User: Which surface of the target does this binder cover? The target is a molybdopterin synthase sulfur carrier subunit from Agaricomycetes, possibly just one domain, and the binder is a 73-residue minibinder.

Target: MSNFKPSITVLYFAAASTTVGLTSEVVTIPQSGLPLASLGDLLISLHPNTQLKKVLECSQWSVDAEMVDDPEKLVLRGDEEVAVICPVSGG

Starting binder: QKPPKSKPSESEEEKLEALKEQIIYLEKELEELKERDGDDEERAEKYRQIKEQLKKIERIYERMMERRAREQA

Here is the predicted structure of the unmutated complex.
Amino acid sequence: MSNFKPSITVLYFAAASTTVGLTSEVVTIPQSGLPLASLGDLLISLHPNTQLKKVLECSQWSVDAEMVDDPEKLVLRGDEEVAVICPVSGG
Amino acid sequence: QKPPKSKPSESEEEKLEALKEQIIYLEKELEELKERDGDDEERAEKYRQIKEQLKKIERIYERMMERRAREQA
């Protein structure tokens, strides 16, 4: 049943999708919730040996199609759609 | 070149620029796929994936434009 481990959908774009090899992924999160600011470390742990850490350092987030101003103030509860909005050119 | 670190709310303009760059990038990928005609199932599936990505990112962009317009009014 959905009560023991909620999940979210993560959308990857550009460099994020290239380094992960996916355009989307369903990710299990803790029942108590997951701060958005902590999602990056979770995704990196799921995709070791990729360039994802570097991509996320320069990325912004959206949740349910709303760009997030302060990831530390948003807590994921389950069933959200989270997008990684990374730069197209790396500088 | 050093990007601002730990300033995720620097400006709404930076968010809009990031979204526009993604849209342009994805439109380029679609254009490149269209250059190759064929009945390749893998190509058709990739085309659908990029169209879905565009739909998602364009919705985010529209909502951000609406938010900026409200805050500037």

Model: The binder's two helices lie across several strands and their neighboring loops. The target offers nonpolar side chains there, including Phe13, Met67, Ile85 and Val88, along with the acidic Glu66, Asp69 and Glu81. All structures and outcomes here are computed predictions, with no experiment to confirm them.

User: The starting design is our incumbent. What happens with leucine 19 to methionine, in the binder's first helix?

Model: It ranks far lower. Leu19 rests against the target's Met67 and Ile85, whereas methionine only grazes Ile85. The binder's Leu26, Arg63 and Arg67 also lose contacts, suggesting that branched leucine seats the binder in a way the flexible methionine does not.

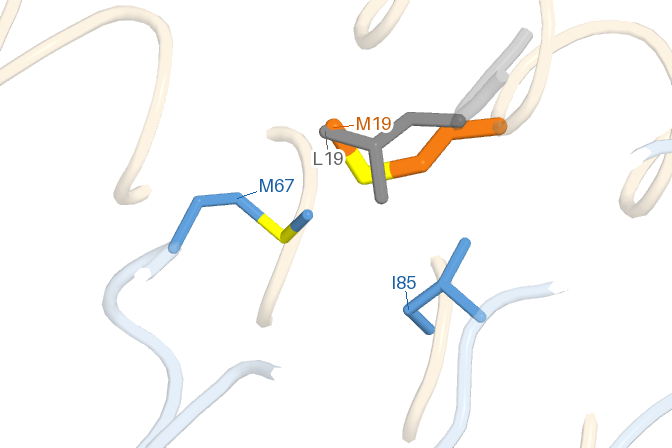
Leucine 19 to methionine beside the target's Met67 and Ile85, with the old side chain gray, the new one orange and target residues blue. In every panel, a dashed line is a polar contact in that particular model; the text counts only contacts that most of the models share.

User: What about serine 9 to tyrosine, earlier in that helix?

Model: The ranking is about level, so the incumbent stays. Neither residue engages the target consistently. The binder's Glu10 gains contact with the target's Gln60, to no evident benefit.

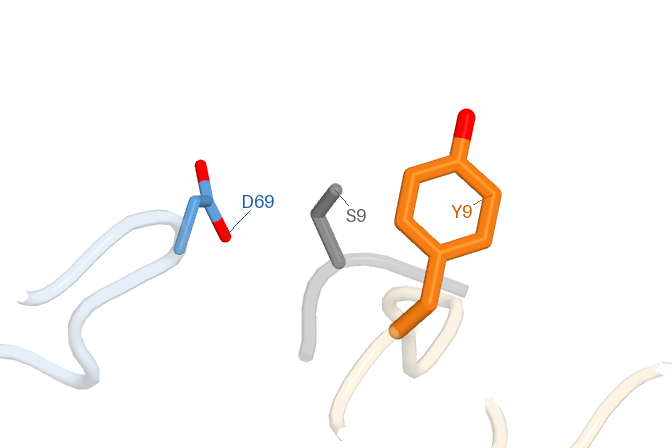
Serine 9 to tyrosine, shown with the target's Asp69.

User: And arginine 63 to lysine, in the second helix?

Model: This also ranks about the same and is not kept. Lysine gives up arginine's hydrogen bond to the backbone of the target's Asp64, but still touches Ala65 and forms the salt bridge with Glu66. That hydrogen bond appears dispensable.

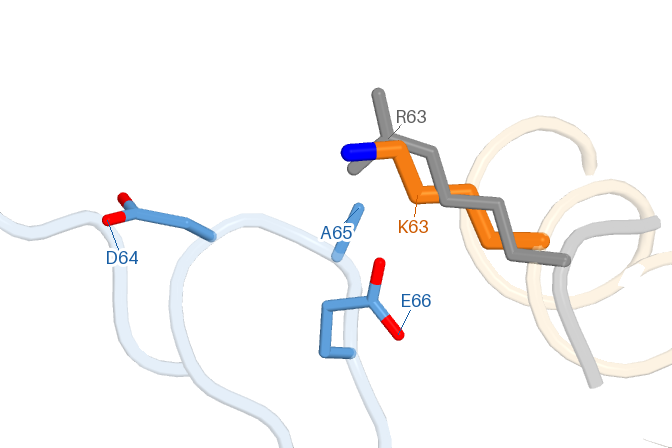
Arginine 63 to lysine, with the target's Asp64, Ala65 and Glu66.

User: How does leucine 19 to phenylalanine fare together with arginine 67 to glutamate?

Model: The pair ranks far below the incumbent. Phenylalanine still reaches the target's Met67 and Ile85. Glutamate, however, loses arginine's salt bridge to Asp69 and hydrogen bond to the Met67 backbone, and brings negative charge toward an acidic loop. Elsewhere, the binder's Arg59 replaces Lys56 as partner to the target's Glu81. Charge reversal is a plausible cause, but this step cannot separate it from the bulkier ring.

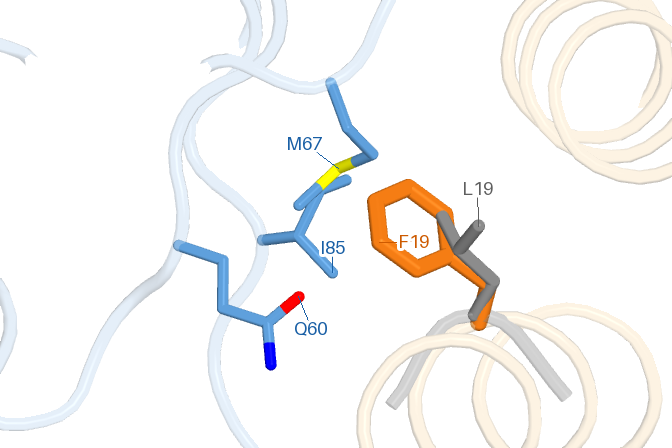
Leucine 19 to phenylalanine, with the target's Gln60, Met67 and Ile85.

User: Suppose the substitutions are glutamate 21 to phenylalanine and isoleucine 60 to asparagine.

Model: That design ranks far lower, and the prediction cannot place it reliably. In the incumbent, Glu21 leans on the target's Val88, while Ile60 sits against Ser62, Ala65 and Met67. A polar amide may suit that largely nonpolar patch poorly, though either substitution could be responsible.

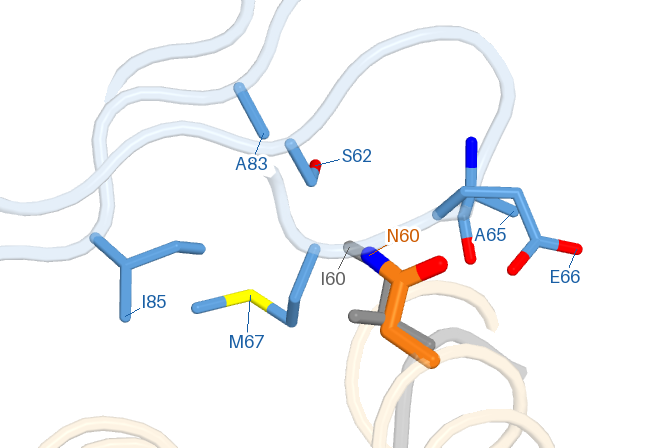
Isoleucine 60 to asparagine, overlaid on the earlier design's pose, with target residues including Ser62, Ala65 and Met67.

User: What does arginine 67 to alanine do alone?

Model: It ranks lower. Alanine is too short to reach the target and can supply neither the salt bridge to Asp69 nor the hydrogen bond to the Met67 backbone. Since nothing else is substituted, arginine itself appears to contribute here.

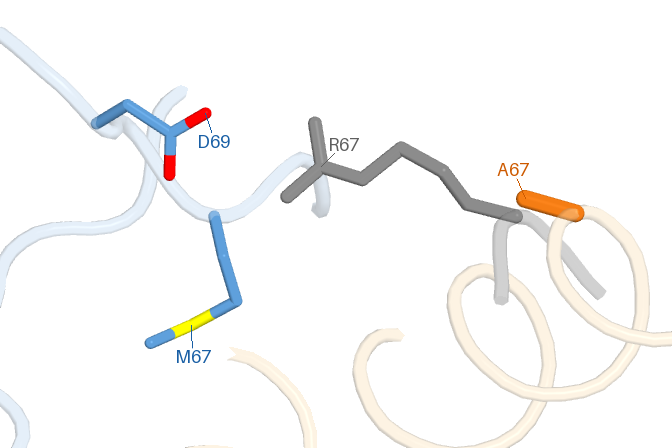
Arginine 67 to alanine, with the target's Met67 and Asp69.

User: What follows from lysine 15 to glutamine with glutamine 22 to asparagine?

Model: The ranking hardly moves, and the incumbent stands. Gln15 loses lysine's salt bridge with the target's Asp69, but stays against Met67 and hydrogen bonds to Gln60. Asn22 preserves the hydrogen bond to the backbone of the target's Cys86 and adds contact with Val88. Gains and losses may be balancing out.

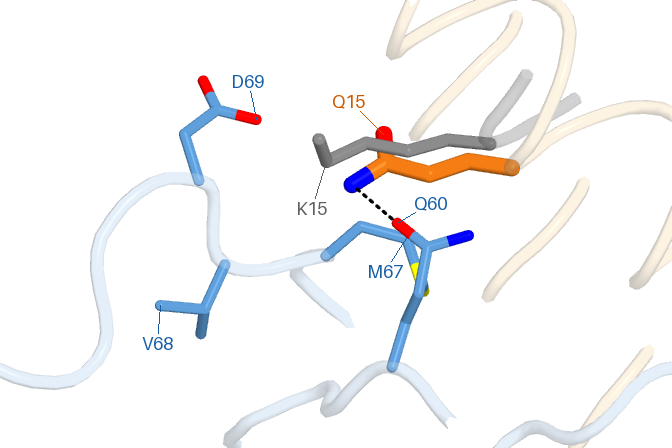
Lysine 15 to glutamine, with the target's Gln60, Met67, Val68 and Asp69.

User: How about lysine 15 to arginine with arginine 63 to isoleucine?

Model: Together they rank lower. Arg15 keeps the salt bridge with the target's Asp69 and also lies against Gln60 and Met67. Ile63 retains only Ala65, losing the links to Asp64 and Glu66. Because lysine is tolerated at 63, the missing positive charge is the likelier cause, although it is not isolated.

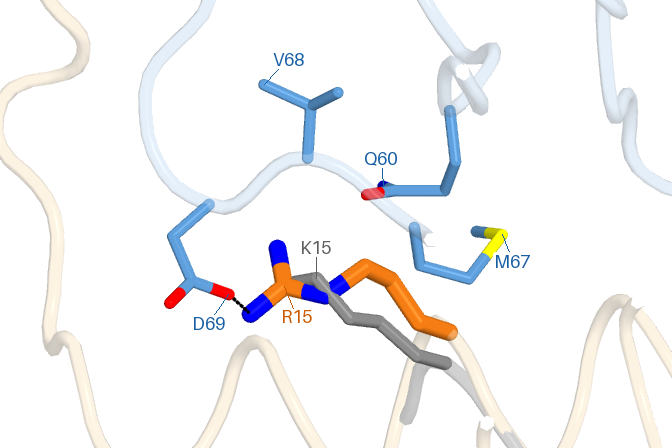
Lysine 15 to arginine, with the target's Gln60, Met67, Val68 and Asp69.

User: And arginine 59 to isoleucine with arginine 63 to lysine?

Model: The result is roughly a tie, so neither is adopted. Ile59 only brushes the target's Ala65, where arginine makes fuller contact, and Lys63 maintains the salt bridge with Glu66. Positive charge seems unnecessary at 59.

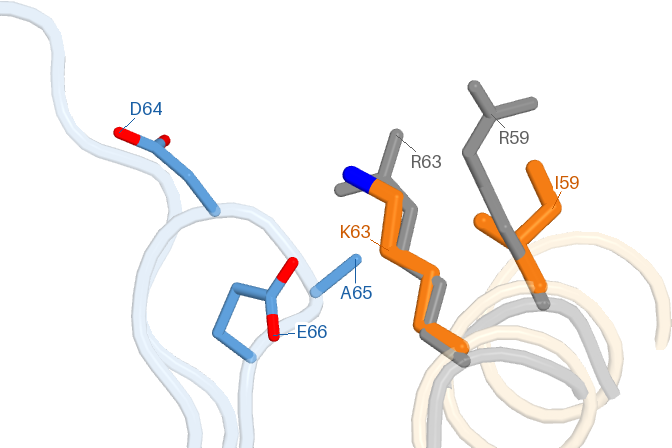
Arginine 59 to isoleucine and arginine 63 to lysine, with the target's Asp64, Ala65 and Glu66.

User: Where does glutamate 21 to threonine with arginine 59 to lysine land?

Model: About even with the incumbent, which remains. Thr21 touches the target's Val88 as glutamate does, and Lys59 takes over arginine's contact with Ala65. These contacts apparently tolerate differently shaped side chains.

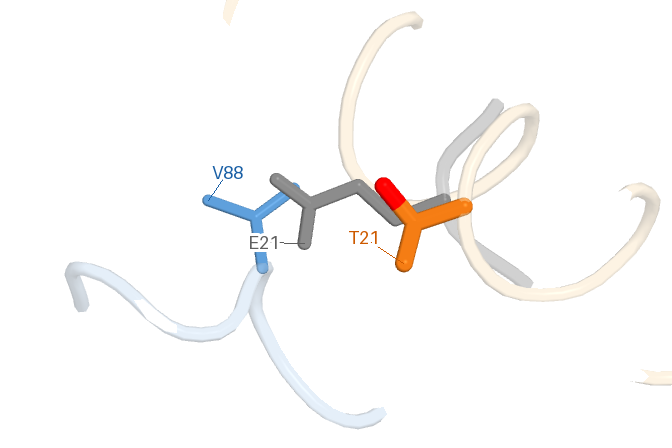
Glutamate 21 to threonine, with the target's Val88.

User: What comes of alanine 18 to leucine with glutamine 22 to glutamate?

Model: This ranks higher and becomes the incumbent. Ala18 scarcely reaches the target's Gln60 and Ile85, while leucine settles against both and against Pro87. Glu22 loses the hydrogen bond to the Cys86 backbone and rests on Ile85, which the binder's Ile57 now touches too. Filling the space at 18 with a nonpolar side chain probably explains the gain, but both substitutions arrive together.

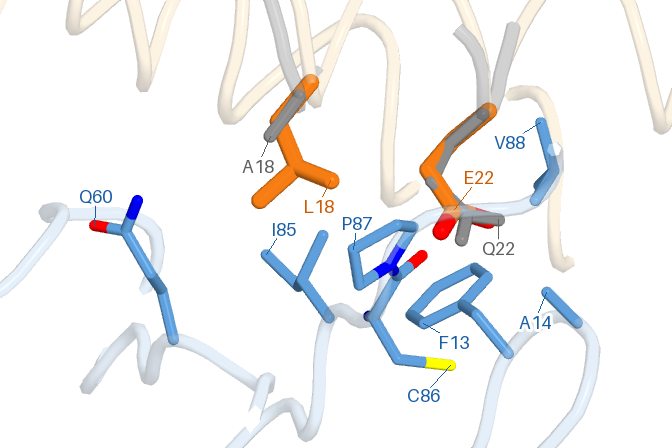
Alanine 18 to leucine and glutamine 22 to glutamate, with target residues including Gln60, Ile85, Cys86 and Pro87.

User: On that design, what is the effect of glutamine 53 to leucine, in the second helix?

Model: It ranks far lower, with no dependable binding position predicted. Gln53 hydrogen bonds to the backbone of the target's Tyr12 while lying against Phe13 and Thr23. Leucine is similar in size but its side chain cannot hydrogen bond, so it likely removes an anchor.

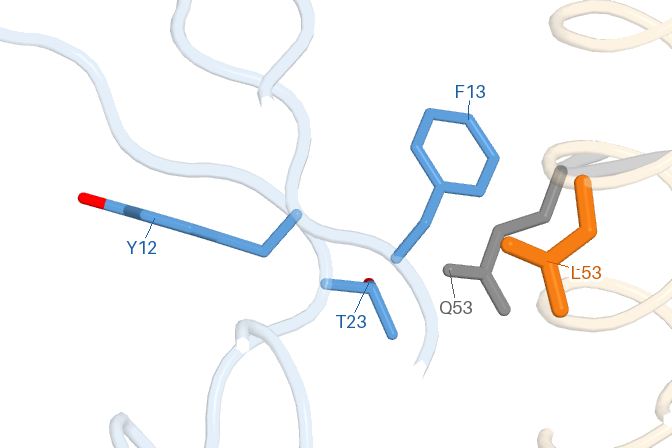
Glutamine 53 to leucine, overlaid on the earlier design's pose, with the target's Tyr12, Phe13 and Thr23.

User: What about glutamate 22 to asparagine?

Model: Asparagine ranks higher, giving a new incumbent with Leu18 and Asn22. It trades glutamate's contact with the target's Ile85 for a hydrogen bond to the Cys86 backbone. The binder's Glu21 gains a hydrogen bond to the Val88 backbone, while Ile57 lets go of Ile85. An amide can donate a hydrogen bond and a charged carboxylate cannot, which may explain the preference.

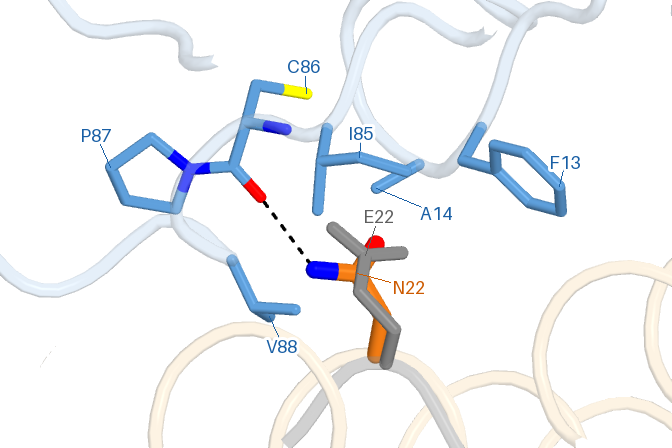
Glutamate 22 to asparagine, with target residues including Ile85, Cys86 and Val88.

User: How does glutamate 21 to threonine do alongside lysine 56 to leucine?

Model: The ranking falls far lower. Thr21 loses the backbone hydrogen bond and only skims the target's Val88. Leu56 abandons lysine's contact with Leu11 and salt bridge with Glu81, meeting Phe13 and Ala65 instead. The binder's Gln53, Ile60 and Arg63 each shed a contact too. Threonine's earlier tolerance points toward position 56, but that comparison involves a different incumbent.

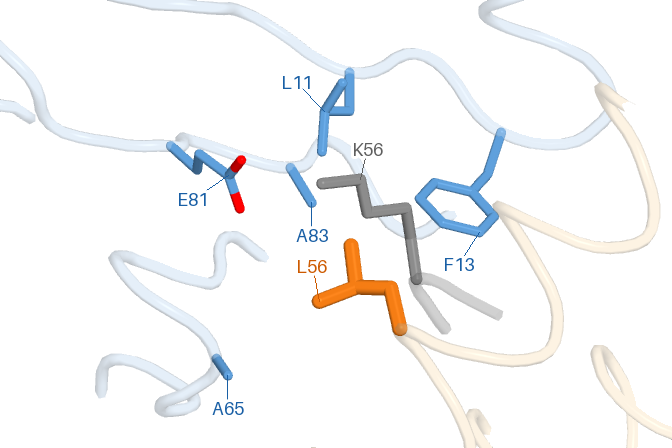
Lysine 56 to leucine, with target residues including Leu11, Phe13, Ala65 and Glu81.

User: And arginine 68 to methionine, late in the second helix?

Model: There is no real change in rank, and the incumbent holds. Neither side chain has a lasting contact with the target. The binder's Asn22 gains contact with the target's Val88 and Glu21 loses its hydrogen bond there, suggesting that bond is not essential.

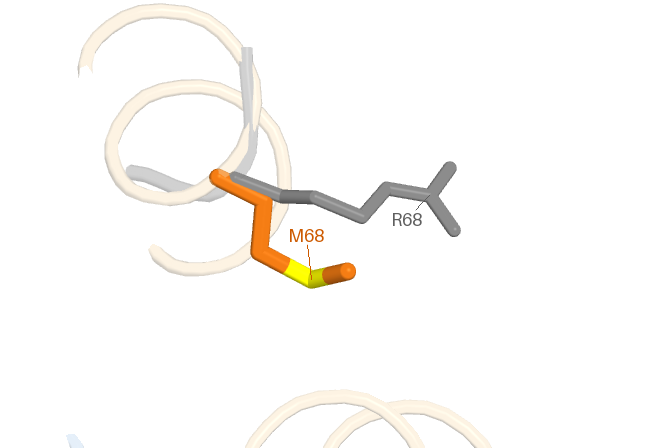
Arginine 68 to methionine, with no target residue near enough to draw.

User: What happens with lysine 15 to phenylalanine plus leucine 19 to phenylalanine?

Model: This combination ranks far lower. Phe15 spreads over the target's Gln60, Trp61, Ser62 and Met67, but forfeits lysine's hydrogen bond to Gln60 and salt bridge with Asp69. Phe19 keeps Ile85 and loses Met67, while the binder's Leu18, Glu21 and Lys56 also lose contacts. Two rings a helical turn apart may crowd the interface, though neither can be blamed alone.

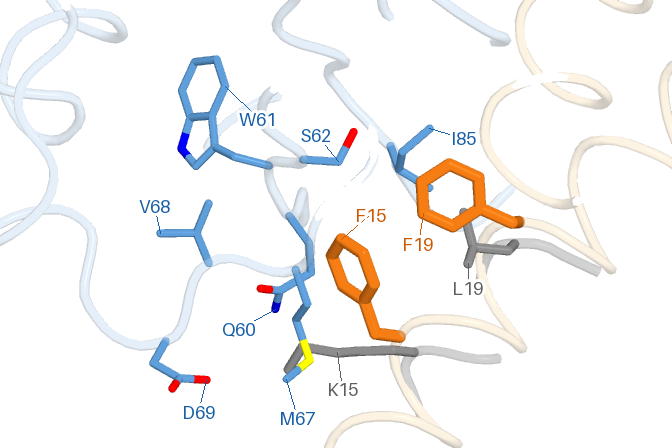
Lysine 15 to phenylalanine and leucine 19 to phenylalanine, with target residues including Gln60, Met67, Asp69 and Ile85.

User: Which design is best overall?

Model: The one carrying alanine 18 to leucine and glutamine 22 to asparagine. It ranks higher than the start, and its interface is predicted with confidence.

Final binder: QKPPKSKPSESEEEKLELLKENIIYLEKELEELKERDGDDEERAEKYRQIKEQLKKIERIYERMMERRAREQA

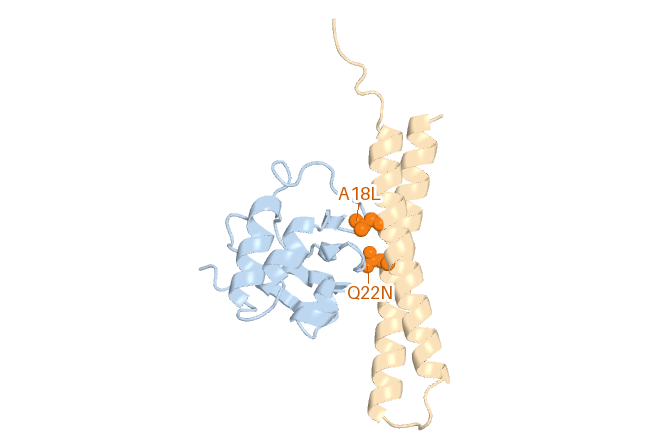
The whole final complex, with the target pale blue, the binder pale orange and side chains that differ from the start as orange spheres.

User: So what does this target want from a binder?

Model: The predictions favor well-fitted nonpolar side chains over the target's Met67 and Ile85: leucines at binder positions 18 and 19, and isoleucine at 60. The evidence for 18 and 60 comes from paired substitutions. The binder's Tyr25, Leu26, Ile57 and Met64 extend the nonpolar contact, but are never varied.

They also favor amides that hydrogen bond to the target's backbone, with Gln53 reaching Tyr12 and Asn22 reaching Cys86. The target's acidic residues appear to suit positive partners, most clearly the binder's Arg67 near Asp69, and probably arginine or lysine at 63 near Glu66 and Lys56 near Glu81. Binder positions 9, 59 and 68 tolerate the changes tried, and 15 accepts glutamine in one pairing.

The predictions argue against methionine at 19, leucine at 53 and alanine at 67, and prefer asparagine to glutamate at 22. Less directly, they discourage aromatic rings at 15 and 19, a polar residue at 60, an acid at 67, and nonpolar replacements for the charges at 56 and 63.